Student: The target is a Rieske domain-containing protein from Alphaproteobacteria: MSDAWKSYRGAPAEGAILCDAHDIGEGSLKSIKFGPADFPILIVRSAGTLAAYVNACPHQYLPLDHRGDNVLSADGTVLRCTNHSAGFRVQDGIGVEGLGLNCALDAIPIVVDDDGQIRVHGASAH

The starting nanobody, numbered sequentially along its chain, is: QVQLVESGGGLVQVGGSLRLSCVVSGSVSGLPGVGWYRQAPGKRREMVADIYLFGKLEYAGSVKGRFTISRDNAKKTSYLQMNNVKPEDTGVYYCRLDFRGNYWGQGTQVTVSS

Backbone model:
Amino acid sequence: MSDAWKSYRGAPAEGAILCDAHDIGEGSLKSIKFGPADFPILIVRSAGTLAAYVNACPHQYLPLDHRGDNVLSADGTVLRCTNHSAGFRVQDGIGVEGLGLNCALDAIPIVVDDDGQIRVHGASAH
Amino acid sequence: QVQLVESGGGLVQVGGSLRLSCVVSGSVSGLPGVGWYRQAPGKRREMVADIYLFGKLEYAGSVKGRFTISRDNAKKTSYLQMNNVKPEDTGVYYCRLDFRGNYWGQGTQVTVSS
């Protein structure tokens, strides 16, 4: 998993609490603006995956949900940019449709802690 | 690979204006986070102005109201407009890019003369 998410000013620190995992049901998204920089995070729960991404489409760096809530595909496998014809795989953020091809979202590593909070977990071994 | 080249530095009189440019080249699709930093002799490098992801702006208190950061994504260029300059603005100015890594330019000297 890439450390690209850390390179942006205002990114959450390792161990930061993003939200309660109960706020995100199956087949759902949560858009968060984190900290004083309003750092844009998108969290998705679908098909046994709970994943977080920097909420910025790599073409113009607009939020995927900028124009509305219709981000998650009907089968729950693709995150679509609401501004462009770009789709990214829910599991790993790899571009799989349209303008997403040869691109990827910046993944934020997360865990759910013992208190049910979603927490940034960037200390994975290589 | 990504390269940042600053230009526009030089000598400027107190109260004058100067515009710095930072041209970004290489494998970049845009400018998601850009900033300008400066370092005076014997001092630590300090933030002057930042544009965060999605365009939120931050300025150092000492330059607020006098300096303006901007970017042109089509030209892959960021700018620092320096107005009403003061002797304490003297230093080497560096541009920074946050794009799947952190990149710095080589710096451009600004010298404010009385």

Tutor: Every structure and change in binding here is computed, not measured.

Student: Would the replacement F54S strengthen the binder's grip on the target?

Tutor: Yes, predicted binding strengthens greatly. In CDR2, F54 rests against the target's P40, L62 and P63. Serine instead hydrogen-bonds to the backbone of target A37 and touches D38, while binder L53 gains contact with target F39. A small polar side chain may let the loop settle closer. This variant becomes the current lead.

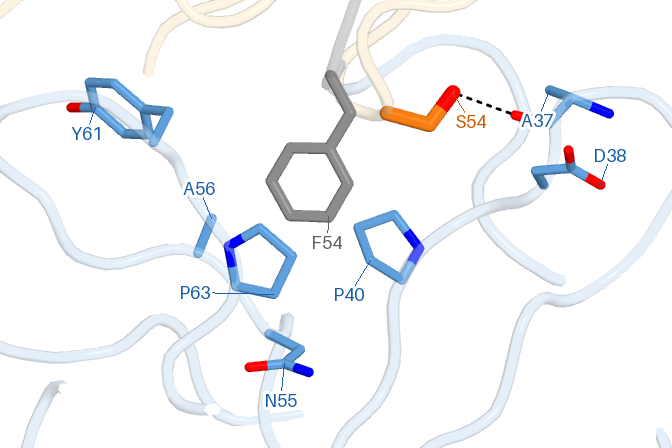
F54S near target A37, D38 and P40, with the old side chain gray, the new one orange and target residues blue. Each close-up shows one of several predicted models, with close polar atoms joined by dashes; the discussion ignores those that don't recur across predictions.

Student: Which way do S54N, R100E and N102S together shift affinity?

Tutor: Sharply downward, in the prediction. N54 keeps the bond to target A37, but in CDR3, E100 loses arginine's contacts with target A4, A104 and D106, and S102 lets go of target S7. Putting an acid near that acidic D106 is a plausible culprit, though the three effects aren't separated.

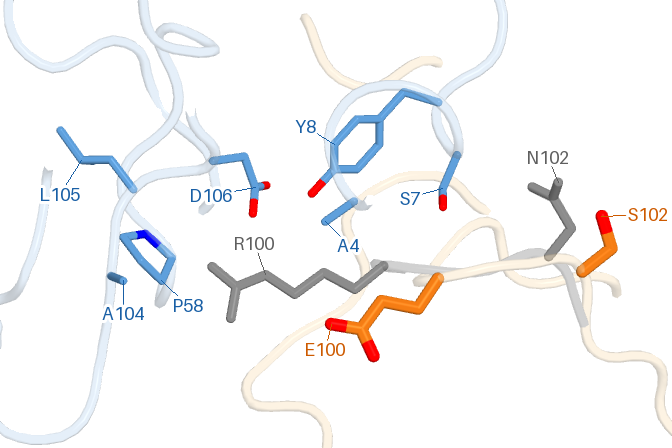
R100E and N102S near target A4, S7, A104 and D106.

Student: Is it true that Y52F would leave binding unaffected?

Tutor: Yes, predicted binding is essentially unaffected. The CDR2 ring still lies against target R9 and A37, although its hydrogen bond to R9 disappears, as does one from binder Y37. The hydroxyl seems dispensable. The current lead stays.

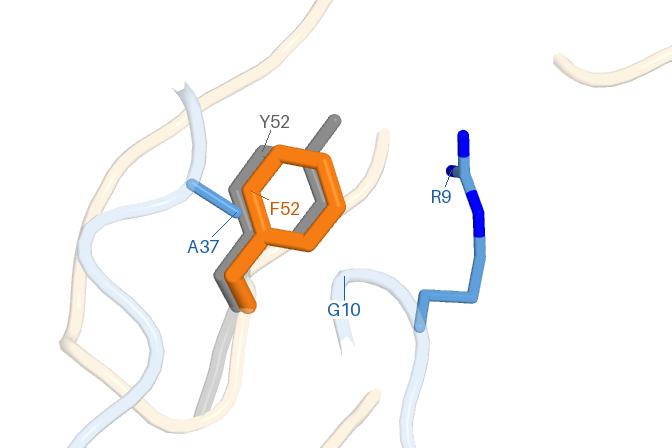
Y52F beside target R9, G10 and A37.

Student: Is the variant with S54R, R100E and N102S predicted to improve on the current lead?

Tutor: No, it is a large step backward. It has no reliable modelled placement on the target, so contacts can't explain the result.

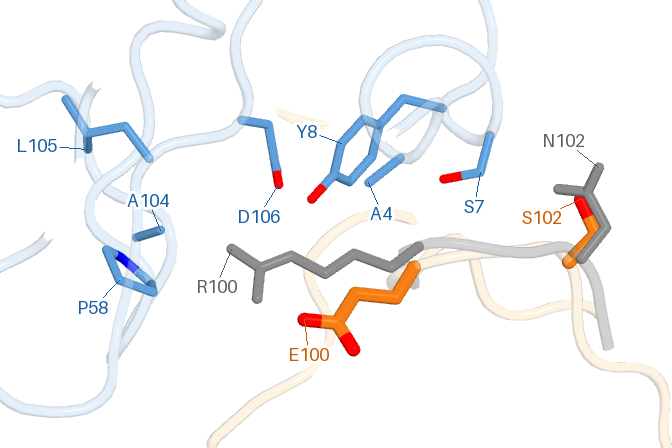
R100E and N102S, with target S7, A104 and D106 drawn.

Student: Does F99V make this a better binder?

Tutor: No, it is predicted to be about the same. F99 in CDR3 leans on target Y61, whereas valine only grazes it, S7 and Y8. The large ring apparently adds little.

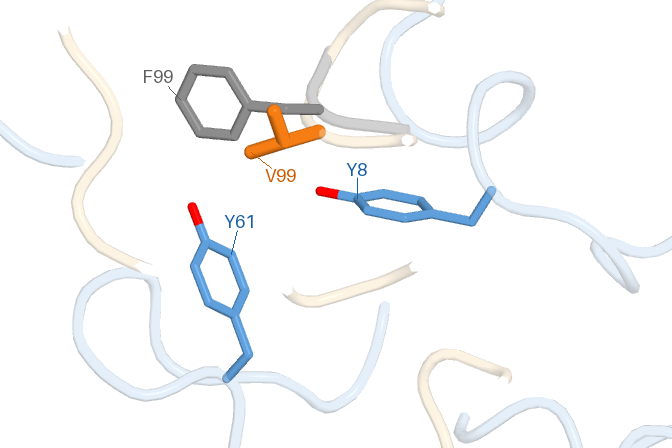
F99V beside target Y8 and Y61.

Student: Does D98T retain, exceed or fall short of the current lead's binding?

Tutor: It falls short in the prediction. Threonine keeps this CDR3 position against target S7 and Y8 but loses the hydrogen bond to R9's backbone. Binder Y37 and G101 also lose hydrogen bonds. Aspartate's carboxylate probably suits that stretch of backbone better than a shorter-reaching hydroxyl.

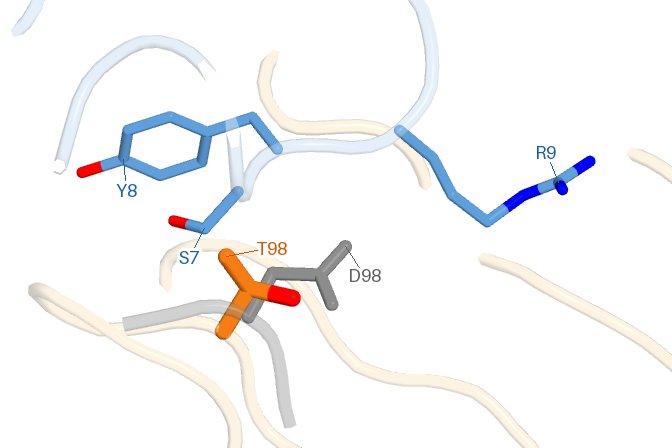
D98T beside target S7, Y8 and R9.

Student: Would S54R alone strengthen the grip?

Tutor: No, the modelled grip weakens greatly. Arginine gives up serine's bond to target A37 and lies against P40 and P63, close to the target's positive K33. Both bulk and charge repulsion may hurt.

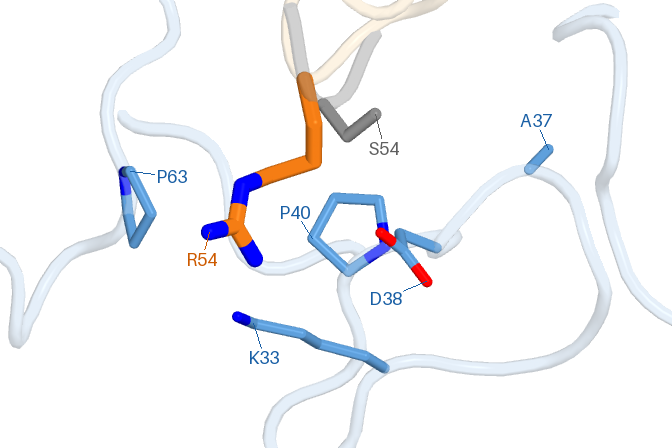
S54R among target K33, A37, P40 and P63.

Student: In which direction do S29A, P32T and G101Y move affinity?

Tutor: Downward; predicted affinity drops. In CDR1, A29 lacks the hydroxyl that bonds to target Y61 and the P58 backbone, while T32 keeps proline's contacts with target Y8 and Y61. In CDR3, Y101 loses glycine's backbone bond to target S7. The missing bonds may matter, but no single replacement can be blamed.

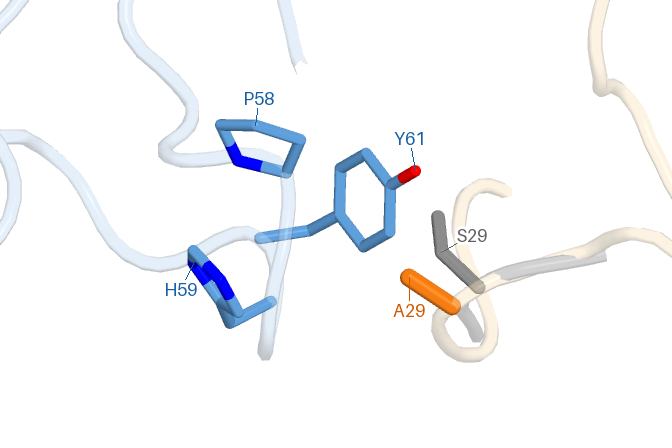
S29A near target P58, H59 and Y61.

Student: Would F99L leave binding unaffected?

Tutor: Yes, computed binding hardly moves. Leucine preserves the contact with target Y61, again suggesting that aromaticity is optional here. The current lead is unchanged.

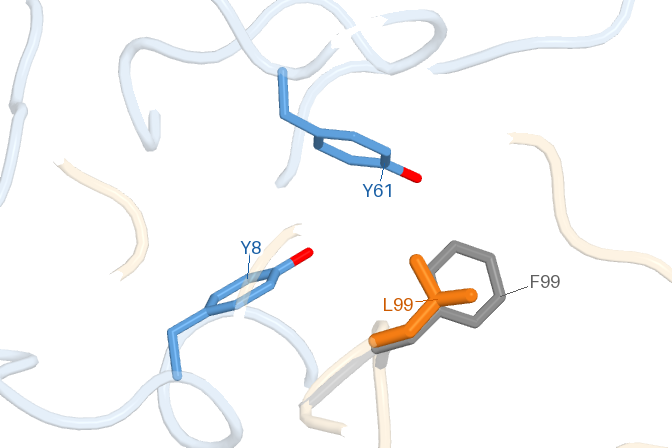
F99L beside target Y8 and Y61.

Student: Is R100T expected to improve on the current lead?

Tutor: No, it is a step backward. The backbone bond to target S7 survives, but the salt bridge to D106, the hydrogen bond to A104 and the contact with A4 all go. Binder D98 gains a salt bridge to target R9, apparently too little to replace arginine's reach and charge.

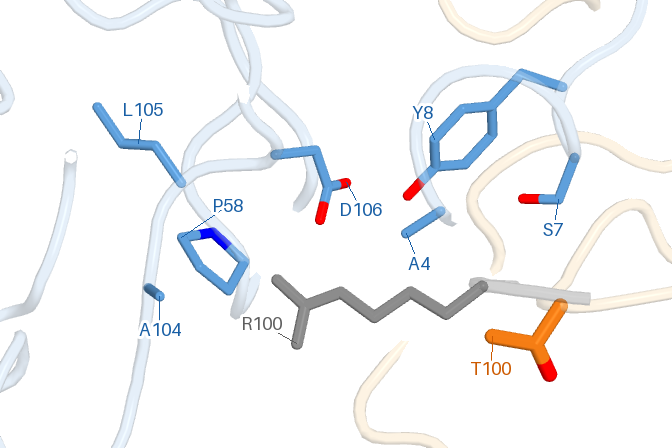
R100T near target A4, S7, A104 and D106.

Student: Does L53Y make a better binder?

Tutor: No, a far worse one by prediction. L53 in CDR2 nestles among target Y8, F39, P40, A56 and Y61. Tyrosine may be too large or polar for that hydrophobic patch, but its complex is too uncertain to read contacts from.

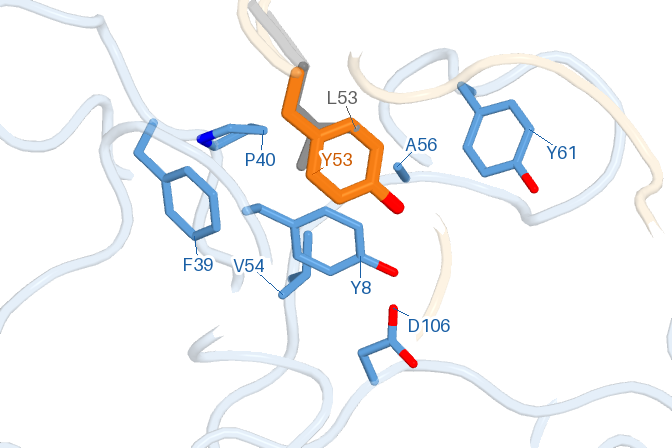
L53Y among target Y8, F39, P40, A56 and Y61.

Student: Does S54Q match, exceed or fall short of the current lead?

Tutor: Its predicted binding falls short. Glutamine trades serine's contacts with target A37 and D38 for P40, P63 and a hydrogen bond to Y61's backbone. Like phenylalanine and arginine, it reaches toward P63, suggesting that small size matters as well as polarity.

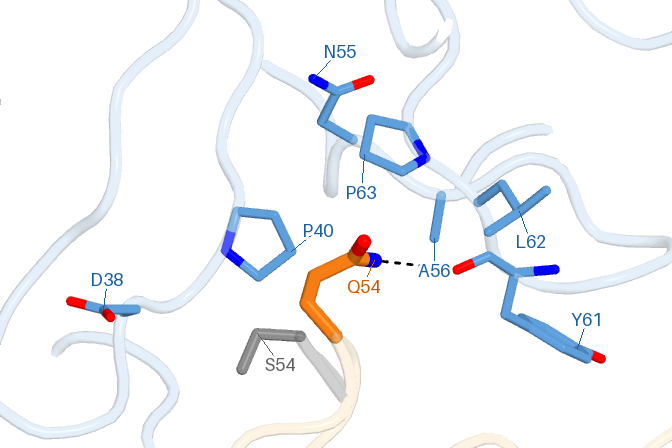
S54Q near target D38, P40, Y61 and P63.

Student: Would L53I tighten the grip?

Tutor: Yes, predicted binding strengthens. Isoleucine keeps target Y8, F39, P40 and A56 but leaves Y61, and binder S29 and D98 each lose a bond to the target's backbone. The contacts don't explain the gain; perhaps branching nearer the backbone fits the patch better. I53 joins S54 in the current lead.

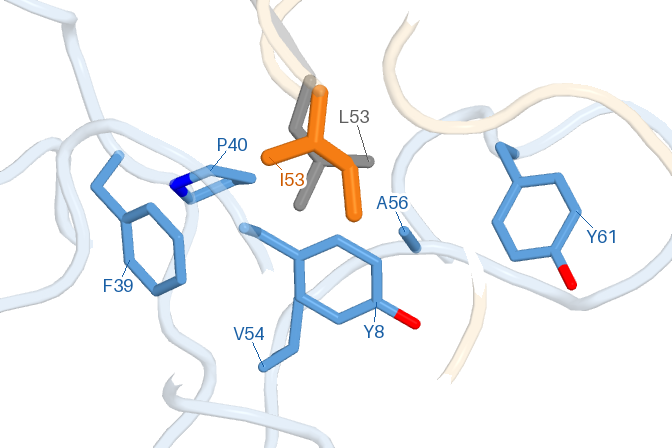
L53I among target Y8, F39, P40 and A56.

Student: Which way do Y52F, F99L and G101K together shift affinity?

Tutor: Upward; affinity is expected to rise. F52 adds target G10 to its contacts with R9 and A37, L99 stays on target Y61, and K101 only brushes target S7, losing glycine's backbone bond. Binder D98 regains its bond to target R9, while binder R100 gains one to target Y8 and loses one to A104. Y52F and F99L are each neutral in the earlier background, but G101K is never tested alone, so credit stays with the combination. All three enter the current lead.

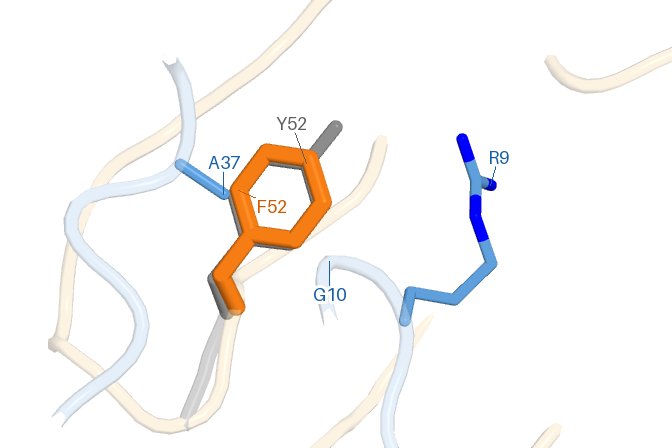
Y52F with target R9, G10 and A37.

Student: Is it true that R96F would leave binding unaffected?

Tutor: No, predicted binding drops steeply. Phenylalanine at this CDR3 position touches target R9, as arginine does. However, binder E58 loses its salt bridge to R9 while binder D98 gains one. Removing a positive charge beside another looks attractive, yet it may disturb the surrounding polar network.

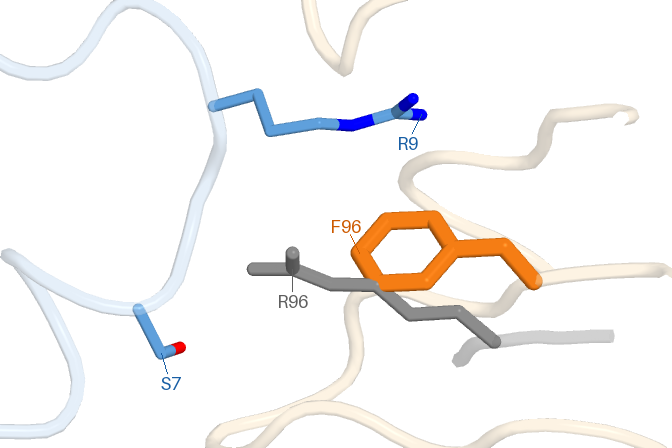
R96F beside target S7 and R9.

Student: Is R96N predicted to improve on the current lead?

Tutor: No, it is a large step backward. Asparagine hydrogen-bonds to target R9, but the salt bridge again moves from binder E58 to D98. With both an aromatic and a polar replacement faring badly, R96 may help hold R9 in a favorable arrangement.

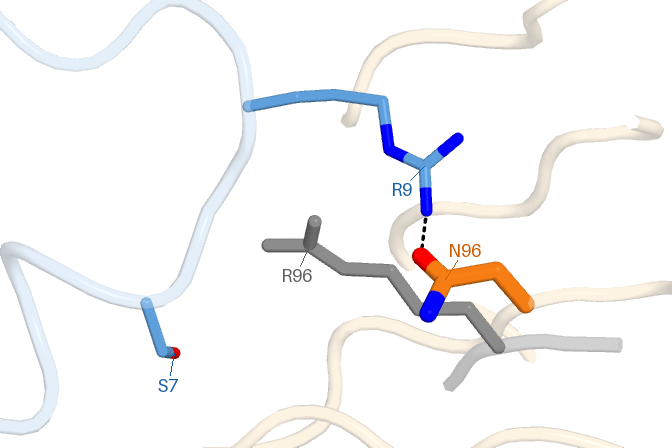
R96N beside target S7 and R9.

Student: Which design is best overall?

Tutor: The one carrying Y52F, L53I, F54S, F99L and G101K. It has a confidently modelled interface and is predicted to bind far better than the start: QVQLVESGGGLVQVGGSLRLSCVVSGSVSGLPGVGWYRQAPGKRREMVADIFISGKLEYAGSVKGRFTISRDNAKKTSYLQMNNVKPEDTGVYYCRLDLRKNYWGQGTQVTVSS

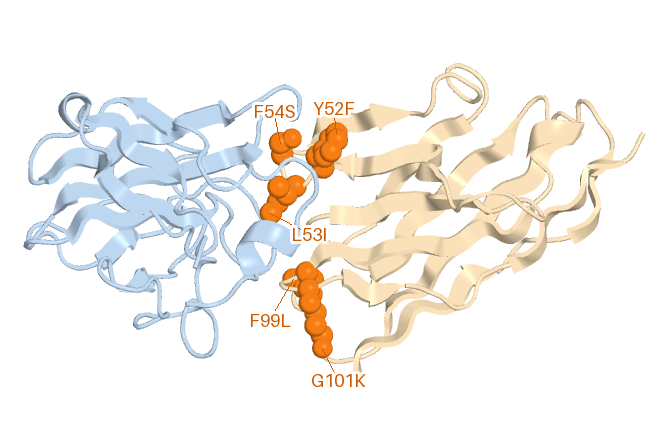
The final complex, with the target pale blue, the binder pale orange and side chains that differ from the start as orange spheres.

Student: What does this target want from a binder?

Tutor: The predictions favor surrounding target R9. Binder D50 and E58 supply salt bridges and Y37 a hydrogen bond, though none of those is varied, while R96 and a ring at 52 lie against it. In CDR2, they favor isoleucine at 53 for the target's hydrophobic patch around F39 and P40, and small, polar serine at 54 for the backbone of target A37. In CDR3, they favor aspartate at 98 along target S7 to R9, and arginine at 100 reaching target D106.

Binder position 99 tolerates several hydrophobic side chains, and 52 needs no hydroxyl. The predictions disfavor tyrosine at 53, long or bulky residues at 54, and giving up R96, D98 or R100.